Mutating a nanobody against homeodomain-only protein

The target was homeodomain-only protein from teleost fish, possibly a single domain of it: MSSKAMECMMLAEEQTKVLEDSFTKVTRHPDGTTLMLIAAECGLSEEDTQKWFKLRNAQWRKAEGLPSELGSVLD

The starting binder was a nanobody of 124 residues: EVQLVESGGGLVQPGGSLRLSCAASGRTSSTVAMGWYRQAPGKGRELVAGILISNGFRGYADSVKGRFTISRDNAKNTLYLQMNSLRPEDTAVYYCAFDERDSGSGPYDTYKYWGQGTLVTVSS

The two are predicted to dock like this:
Amino acid sequence: MSSKAMECMMLAEEQTKVLEDSFTKVTRHPDGTTLMLIAAECGLSEEDTQKWFKLRNAQWRKAEGLPSELGSVLD
Amino acid sequence: EVQLVESGGGLVQPGGSLRLSCAASGRTSSTVAMGWYRQAPGKGRELVAGILISNGFRGYADSVKGRFTISRDNAKNTLYLQMNSLRPEDTAVYYCAFDERDSGSGPYDTYKYWGQGTLVTVSS
């Protein structure tokens, strides 16, 4: 489900690389300055950037065998 | 803990320049982003410029591109904002902010630390 939803965002390979590098190297939950800068770097709105991170977190929780819903996983 | 102290604000004529400094003390090894914000009277706080630490990407608000330059001196734990060609609409209290990554605590990965602000007034 969340993998299909991310594919529906139709991101360029370069945009996806920025987002994935940020997820793995920076934070799983960007906000404030970090969110604004990631959005600017990959050419997305802050809203779409935050949406991507929500979907990516759901994907990460599923891969770890954890509940997909927020609030049952500590990062 | 991170403590941030801004300096360098003041009164300047249009077209003038100022250099703001933000001295950080305490543990900054988990900083993931640094930025300068400003808040004009009666308006919300807005990001002016920022740096992502992981790759050095620098972003600027459209209103300051080409006029402002963000930089840092990692050895001195200091963030700078060089402001050139200043305009009356740049008048605001300027704040520095550091986003710190908190390894594995709580439902949020980052915390934002703020300085107390430095006033920049651009007036003829």

The site was largely helical, with a target loop from Thr27 to Asp31 lying between Val26 and a helix bearing Thr33, Thr34, Leu37 and Glu41. The binder's CDR2 and framework residues Tyr37 and Leu47 lay against that helix, CDR1 touched target Val26, Thr33 and Thr34, and CDR3 reached both the helix and the loop. Numbering runs sequentially along each chain and follows no antibody scheme.

Every verdict on binding was a prediction from a modelled interface, with neither structures nor outcomes measured. Each variant carried mutations in the binder and was compared with its parent, the best design up to that point.

1. We began with p.Gly106Asp and p.Pro107Asp in CDR3. Gly106 had no lasting contact with the target, and Pro107 only grazed target His29. If both were built into the binder, the prediction ran, the target would find it a tighter partner, and this variant became the parent. Asp107 rested against target His29 and hydrogen-bonded to it through its own backbone, while Asp106 brushed target Arg28. Replacing proline frees a backbone NH and loosens the chain, which may have helped the loops meet, although neither mutation was tested alone.

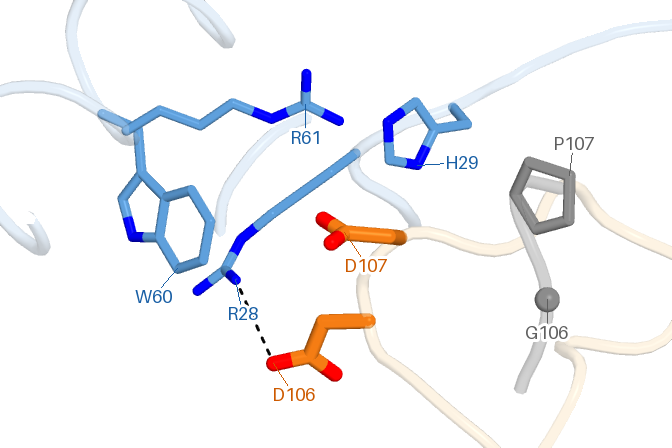
Mutations p.Gly106Asp and p.Pro107Asp, with the old binder laid onto the new pose, old side chains gray, new ones orange, and target Arg28, His29, Trp60 and Arg61 blue. Each close-up shows one of several predicted models, with close polar atoms joined by dashes; the text counts only contacts that most of the models share.

2. Next came p.Gly50Asp in CDR2, where the glycine had lightly touched target Leu37. The mutant was classified, by prediction, as strongly affinity-reducing, and was dropped. No reliable pose emerged. A carboxylate beside a leucine would probably have shed water without finding a polar partner in return.

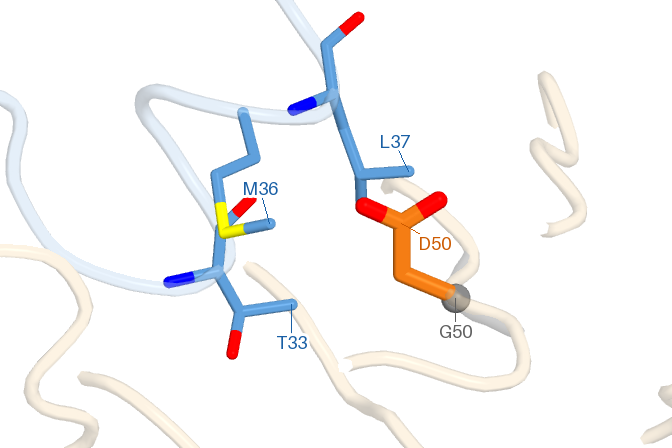
The p.Gly50Asp variant laid onto the parent's pose, beside target Thr33, Met36 and Leu37.

3. In CDR1, p.Ala33Pro replaced an alanine that sat against target Thr33 and Thr34. It made predicted binding much weaker, so the parent stayed. The complex could not be modelled with confidence, but proline's ring and missing NH may have distorted the backbone at this close contact.

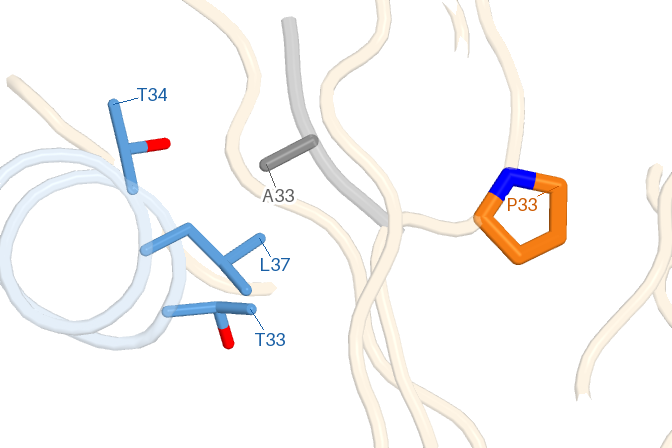
The p.Ala33Pro variant laid onto the parent's pose, near target Thr33, Thr34 and Leu37.

4. This variant combined p.Leu52Ile and p.Asp99Asn. Leu52, in CDR2, had nestled against target Leu37 and Ile38, while Asp99, in CDR3, had hydrogen-bonded to the backbone of target Thr33 and Thr34 and to the latter's side chain. The variant was expected to bind far less tightly than the parent and was set aside. Its placement was uncertain. Earlier branching at position 52 or the loss of a charged acceptor at 99 could have been responsible.

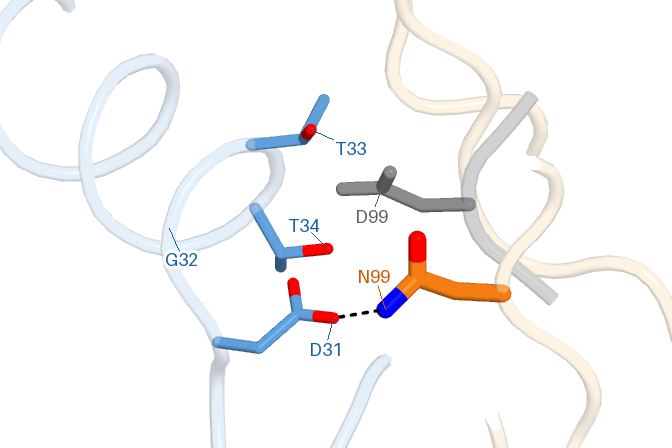
Mutation p.Asp99Asn with target Asp31, Gly32, Thr33 and Thr34.

5. Here p.Gly50Leu accompanied p.Asp109Leu in CDR3. The old residues had made only glancing contact, with target Leu37 and His29 respectively. Predicted binding trailed far behind that of the parent, which was kept. Without a trustworthy pose, crowding at position 50 was a plausible cause, though it could not be separated from the change at 109.

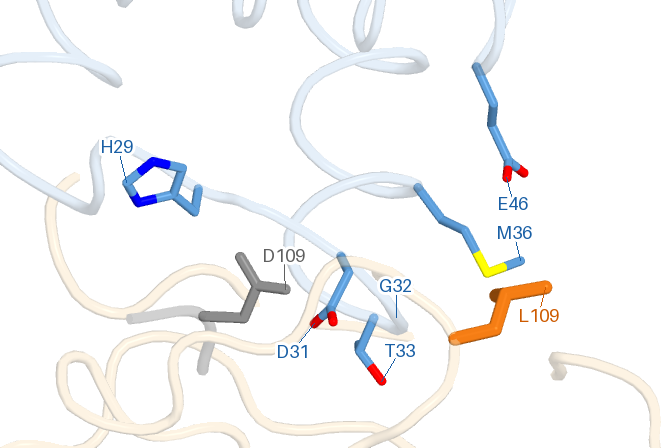
Mutation p.Asp109Leu laid onto the parent's pose, with target His29, Asp31, Thr33 and Met36.

6. The mutations p.Ser54Gly and p.Asn55Glu altered neighbours in CDR2. Ser54 had skimmed target Val26, and Asn55 had hydrogen-bonded to target Glu41. Set against the parent, the variant was computed to bind far worse, and it was discarded. It found no convincing position on the target. Glutamate probably put a repelling charge where Glu41 had met a hydrogen-bond donor, and glycine may also have slackened the loop.

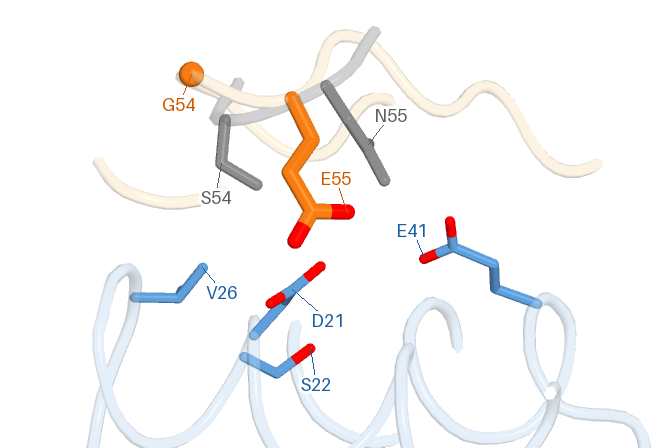
Mutations p.Ser54Gly and p.Asn55Glu with target Asp21, Ser22, Val26 and Glu41.

7. Then came p.Asn55Ser with p.Tyr108Gly. Asn55 had been the partner of target Glu41, whereas Tyr108, in CDR3, had held no persistent contact. With these mutations engineered in, the target was predicted to find the binder a tighter partner, and both were carried forward. Ser55 kept the hydrogen bond to Glu41, the backbone of Gly108 bonded to target Thr27, and binder Arg101 settled against target Val26. Glycine may have let CDR3 approach more closely, but the credit belonged to the pair.

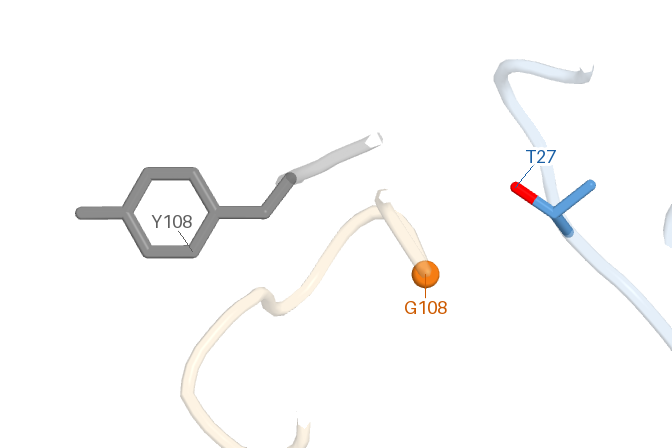
Mutation p.Tyr108Gly beside target Thr27, with the old binder laid onto the new pose.

8. The pairing of p.Gly50Leu and p.Leu52Ile changed two residues around target Leu37. Gly50 had just reached it, and Leu52 had leaned on both it and target Ile38. The computed classification was strongly affinity-reducing, leaving the parent in place. No dependable pose was available; added bulk and altered branching may have spoiled the fit against the helix.

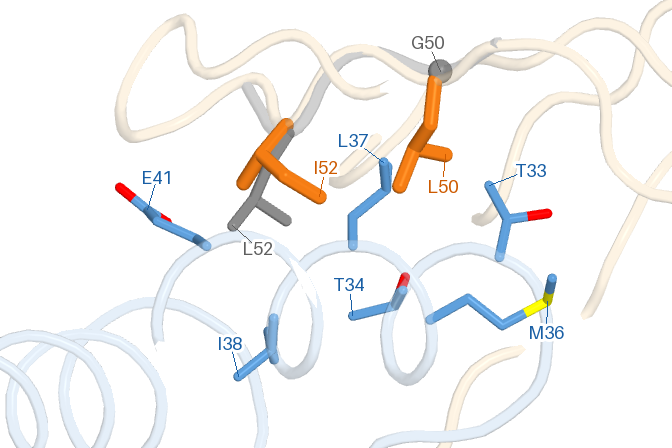
Mutations p.Gly50Leu and p.Leu52Ile laid onto the parent's pose, near target Thr33, Thr34, Leu37 and Ile38.

9. In CDR3, p.Glu100Leu replaced a glutamate with no regular target contact. It made predicted binding essentially no different and was not retained. Leucine likewise stayed clear of the target, which probably explained the indifference, although binder Arg101 lost its packing against target Val26.

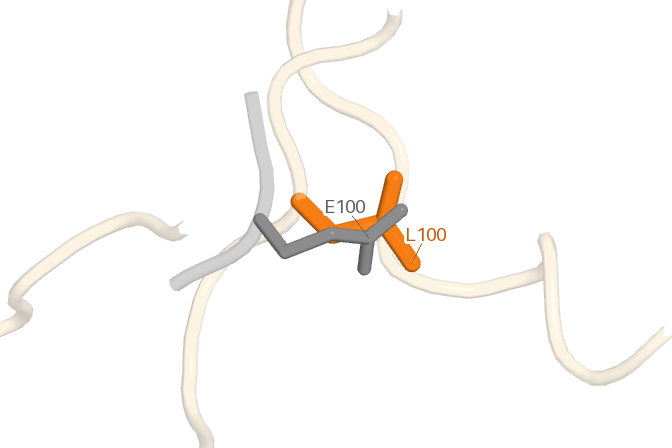
Mutation p.Glu100Leu, with no target residue close enough to be drawn.

10. Two leucines entered with p.Ala33Leu and p.Gly50Leu. Ala33 had rested on target Thr33 and Thr34, and Gly50 had grazed target Leu37. By prediction, the variant should have bound much less tightly than the parent, so it went no further. Its pose was unresolved. Replacing two small residues with large ones may have held the helix away, though either could have sufficed.

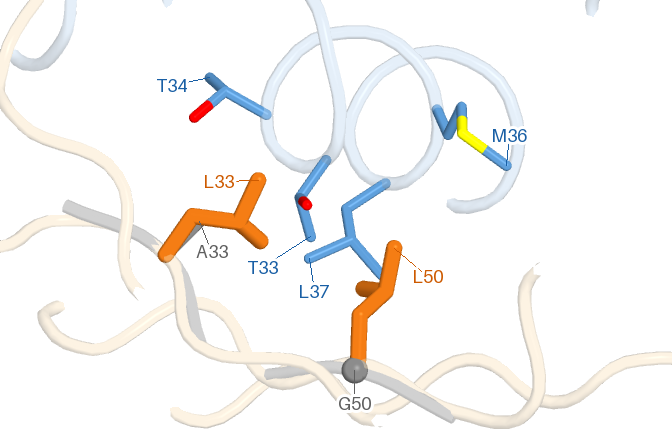
Mutations p.Ala33Leu and p.Gly50Leu laid onto the parent's pose, with target Thr33, Thr34, Met36 and Leu37.

11. With p.Ser54His and p.Ser55Tyr, rings replaced the serines that had brushed target Val26 and hydrogen-bonded to target Glu41, respectively. Modelled binding fell well short of the parent's, and the serines stayed. His54 lay against target Lys25 and Val26, while Tyr55 met target Asp21 and gave up the Glu41 bond. Binder Arg101 also lost its bond to the Lys25 backbone and its packing on Val26. The new packing apparently could not repay those losses.

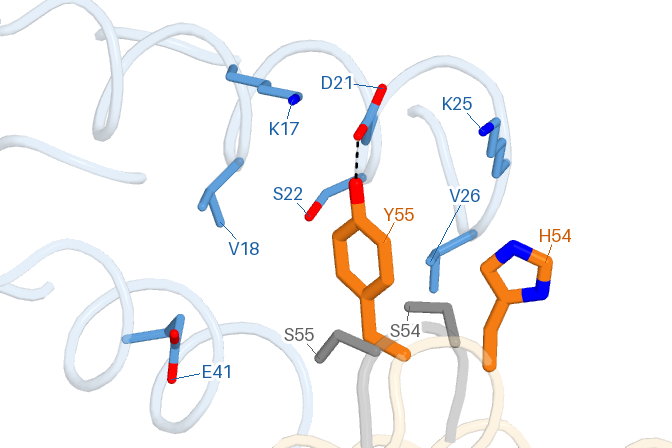
Mutations p.Ser54His and p.Ser55Tyr with target Asp21, Lys25, Val26 and Glu41.

12. Next, p.Gly50Ala was joined to p.Asp99Phe. Gly50 had scarcely met target Leu37, and Asp99 had bonded to the backbone and side chain of target Thr34. Set against the parent, the variant was about indistinguishable in predicted binding and was not adopted. Ala50 packed against Leu37 and Phe99 against target Thr33, while binder Arg101 let go of target Val26. Added nonpolar contact may have roughly balanced the lost hydrogen bonds.

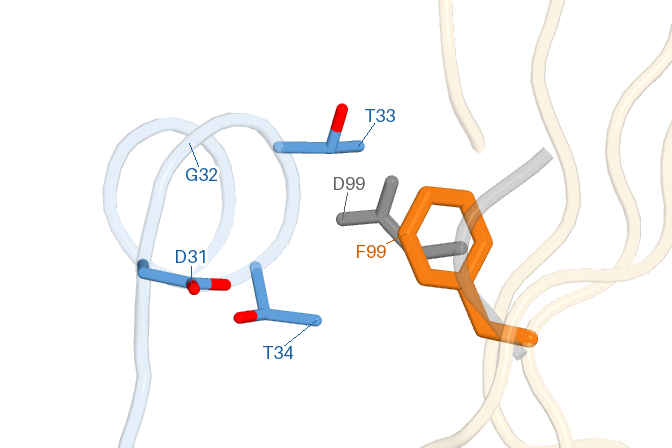
Mutation p.Asp99Phe beside target Asp31, Gly32, Thr33 and Thr34.

13. On its own, p.Asp99Lys reversed the charge of the residue bonded to target Thr34. If it were introduced, the target was expected to find a far looser partner, so the parent stood. The pose shifted, Lys99 only skimmed Thr34, and binder Asp106 lost its backbone bond to target Arg28. Binder Asp109 picked up a bond to Thr34, but the long lysine seemed to fit poorly where aspartate had been.

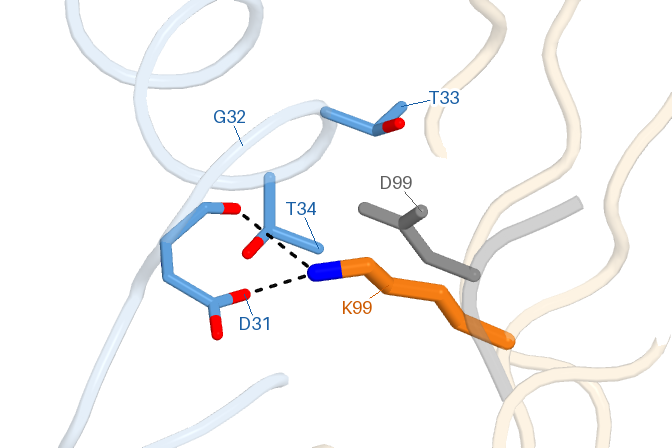
Mutation p.Asp99Lys with target Asp31, Gly32, Thr33 and Thr34.

14. This variant carried p.Phe57Tyr and p.Asp99Asn. Phe57, in CDR2, had covered target Leu37, Ala40 and Glu41, and Asp99 had held target Thr34. The prediction classed the mutant as sharply affinity-reducing, and it was rejected. Tyr57 no longer packed against Leu37, and Asn99 made only faint contact with target Asp31 and Thr34. Binder Lys112 gained a salt bridge to Asp31 as binder Thr110 lost its bond there. Either mutation could have driven the decline.

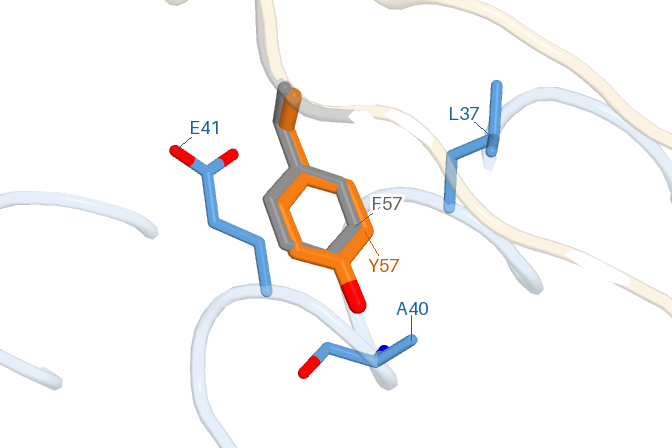
Mutation p.Phe57Tyr with target Leu37, Ala40 and Glu41.

15. Back in CDR1, p.Ala33Val replaced the alanine lying on target Thr33 and Thr34. It made predicted binding stronger and gave us a new parent. Val33 itself touched target Val26, Thr34 and Leu37 only lightly, but binder Leu47 gained packing on target Thr33 and Leu37, and binder Ser54 on target Lys25. Meanwhile, binder Phe57, Asp99 and Arg101 each gave up some contact. A modest increase in bulk may have reseated the interface, though the contacts offered no clear explanation.

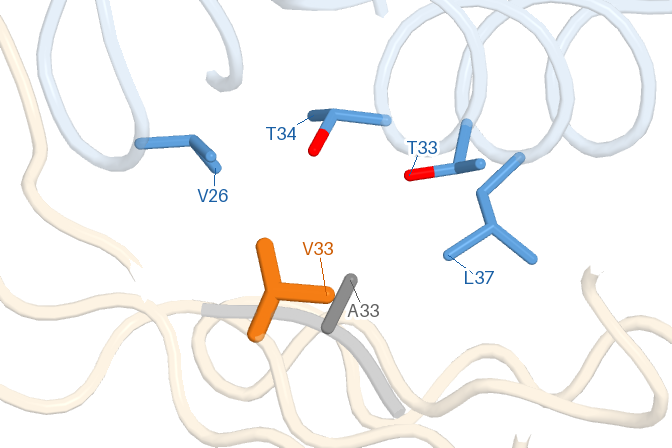
Mutation p.Ala33Val among target Val26, Thr33, Thr34 and Leu37.

16. On this parent, p.Asp99Lys was tried again. Asp99 had hydrogen-bonded to target Thr34 while lying near the like charge of target Asp31. The variant was expected to bind less tightly than the parent and was not kept. Yet Lys99 retained the Thr34 bond and formed a salt bridge with Asp31, and CDR3 gained other contacts. Losses elsewhere may have outweighed these, as binder Leu47 left target Leu37 and binder Arg101 lost its bond to the backbone of target Val26.

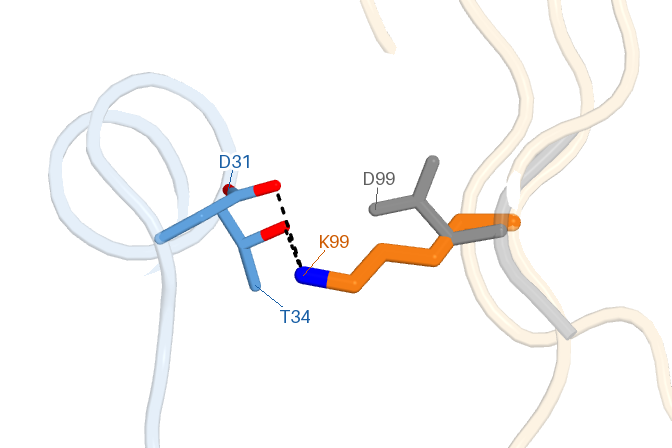
Mutation p.Asp99Lys beside target Asp31 and Thr34.

17. In CDR2, p.Gly50Pro came with p.Ser54Gln. Gly50 had brushed target Leu37, and Ser54 had rested on target Lys25. Computed binding lagged far behind the parent's, and neither mutation was carried on. Pro50 pressed against target Thr33 and Leu37, and Gln54 stayed on Lys25. However, binder Tyr37, Leu47 and Leu52 lost packing on target Thr33, Leu37 and Ile38, respectively. Proline may have displaced its neighbours' contacts, though its effect was not isolated.

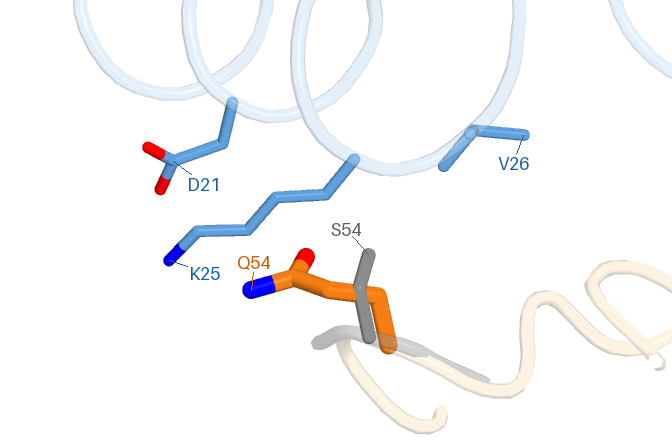
Mutation p.Ser54Gln with target Asp21, Lys25 and Val26.

18. The single mutation p.Ser54Pro replaced the same serine against target Lys25. Set against the parent, the variant showed superior predicted binding and took its place. Pro54 packed against both Lys25 and target Val26. Its compact ring probably suited the valine and the hydrocarbon stem of the lysine, and it may have steadied CDR2.

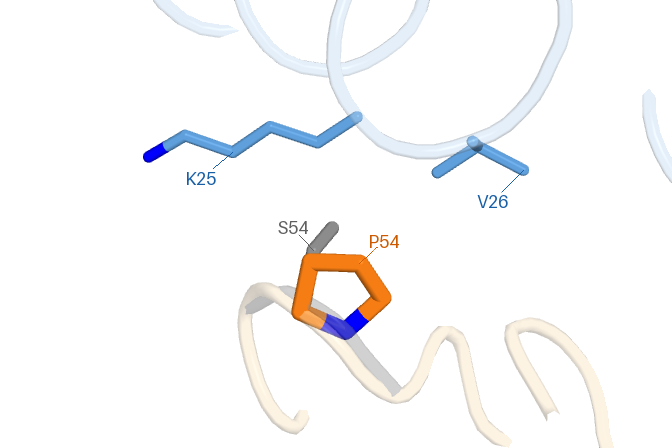
Mutation p.Ser54Pro with target Lys25 and Val26.

That variant was the best overall, with predicted binding far better than that of the starting design. It carried p.Ala33Val, p.Ser54Pro, p.Asn55Ser, p.Gly106Asp, p.Pro107Asp and p.Tyr108Gly.

Its sequence was: EVQLVESGGGLVQPGGSLRLSCAASGRTSSTVVMGWYRQAPGKGRELVAGILIPSGFRGYADSVKGRFTISRDNAKNTLYLQMNSLRPEDTAVYYCAFDERDSGSDDGDTYKYWGQGTLVTVSS

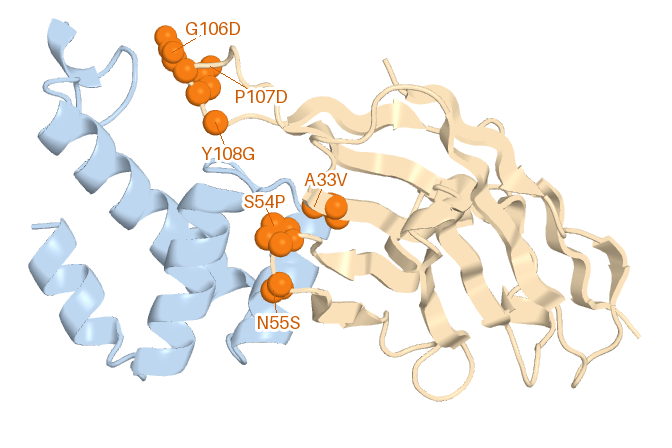
The whole final complex, with the target pale blue, the binder pale orange and the side chains that differ from the start as orange spheres.

So what did this target want from a binder? The predictions favored closely fitted nonpolar side chains on two patches. Along the helix, binder Leu47, Leu52 and Phe57 covered target Thr33, Leu37, Ile38 and Ala40, flanked by hydrogen bonds from binder Tyr37 to target Thr33 and from binder Ser55 to target Glu41. On the second patch, binder Val32 and Pro54 met target Val26, with Pro54 also on target Lys25. Valine at binder position 33 and proline at 54 were the only gains shown by single mutations, and a small, neutral hydrogen-bond donor appeared to suit 55.

At the target's loop, the predictions favored a CDR3 that offered its backbone, as binder Asp106 and Gly108 did to target Arg28 and Thr27. On either side, binder Arg101 bonded to the backbone of target Thr24 and Lys25, and binder Lys112 paired with target Asp31. Nothing tried at binder position 99 improved on aspartate, although its final contacts, amounting to a nearby like charge, did not explain why.

The predictions argued against aspartate at binder position 50, proline at 33 and lysine at 99, even when that lysine made a salt bridge. On the less certain evidence of paired mutations, they also favored keeping position 50 as small as glycine or alanine, and avoiding leucine at 33, isoleucine at 52, asparagine at 99, and acidic or bulky side chains at 55.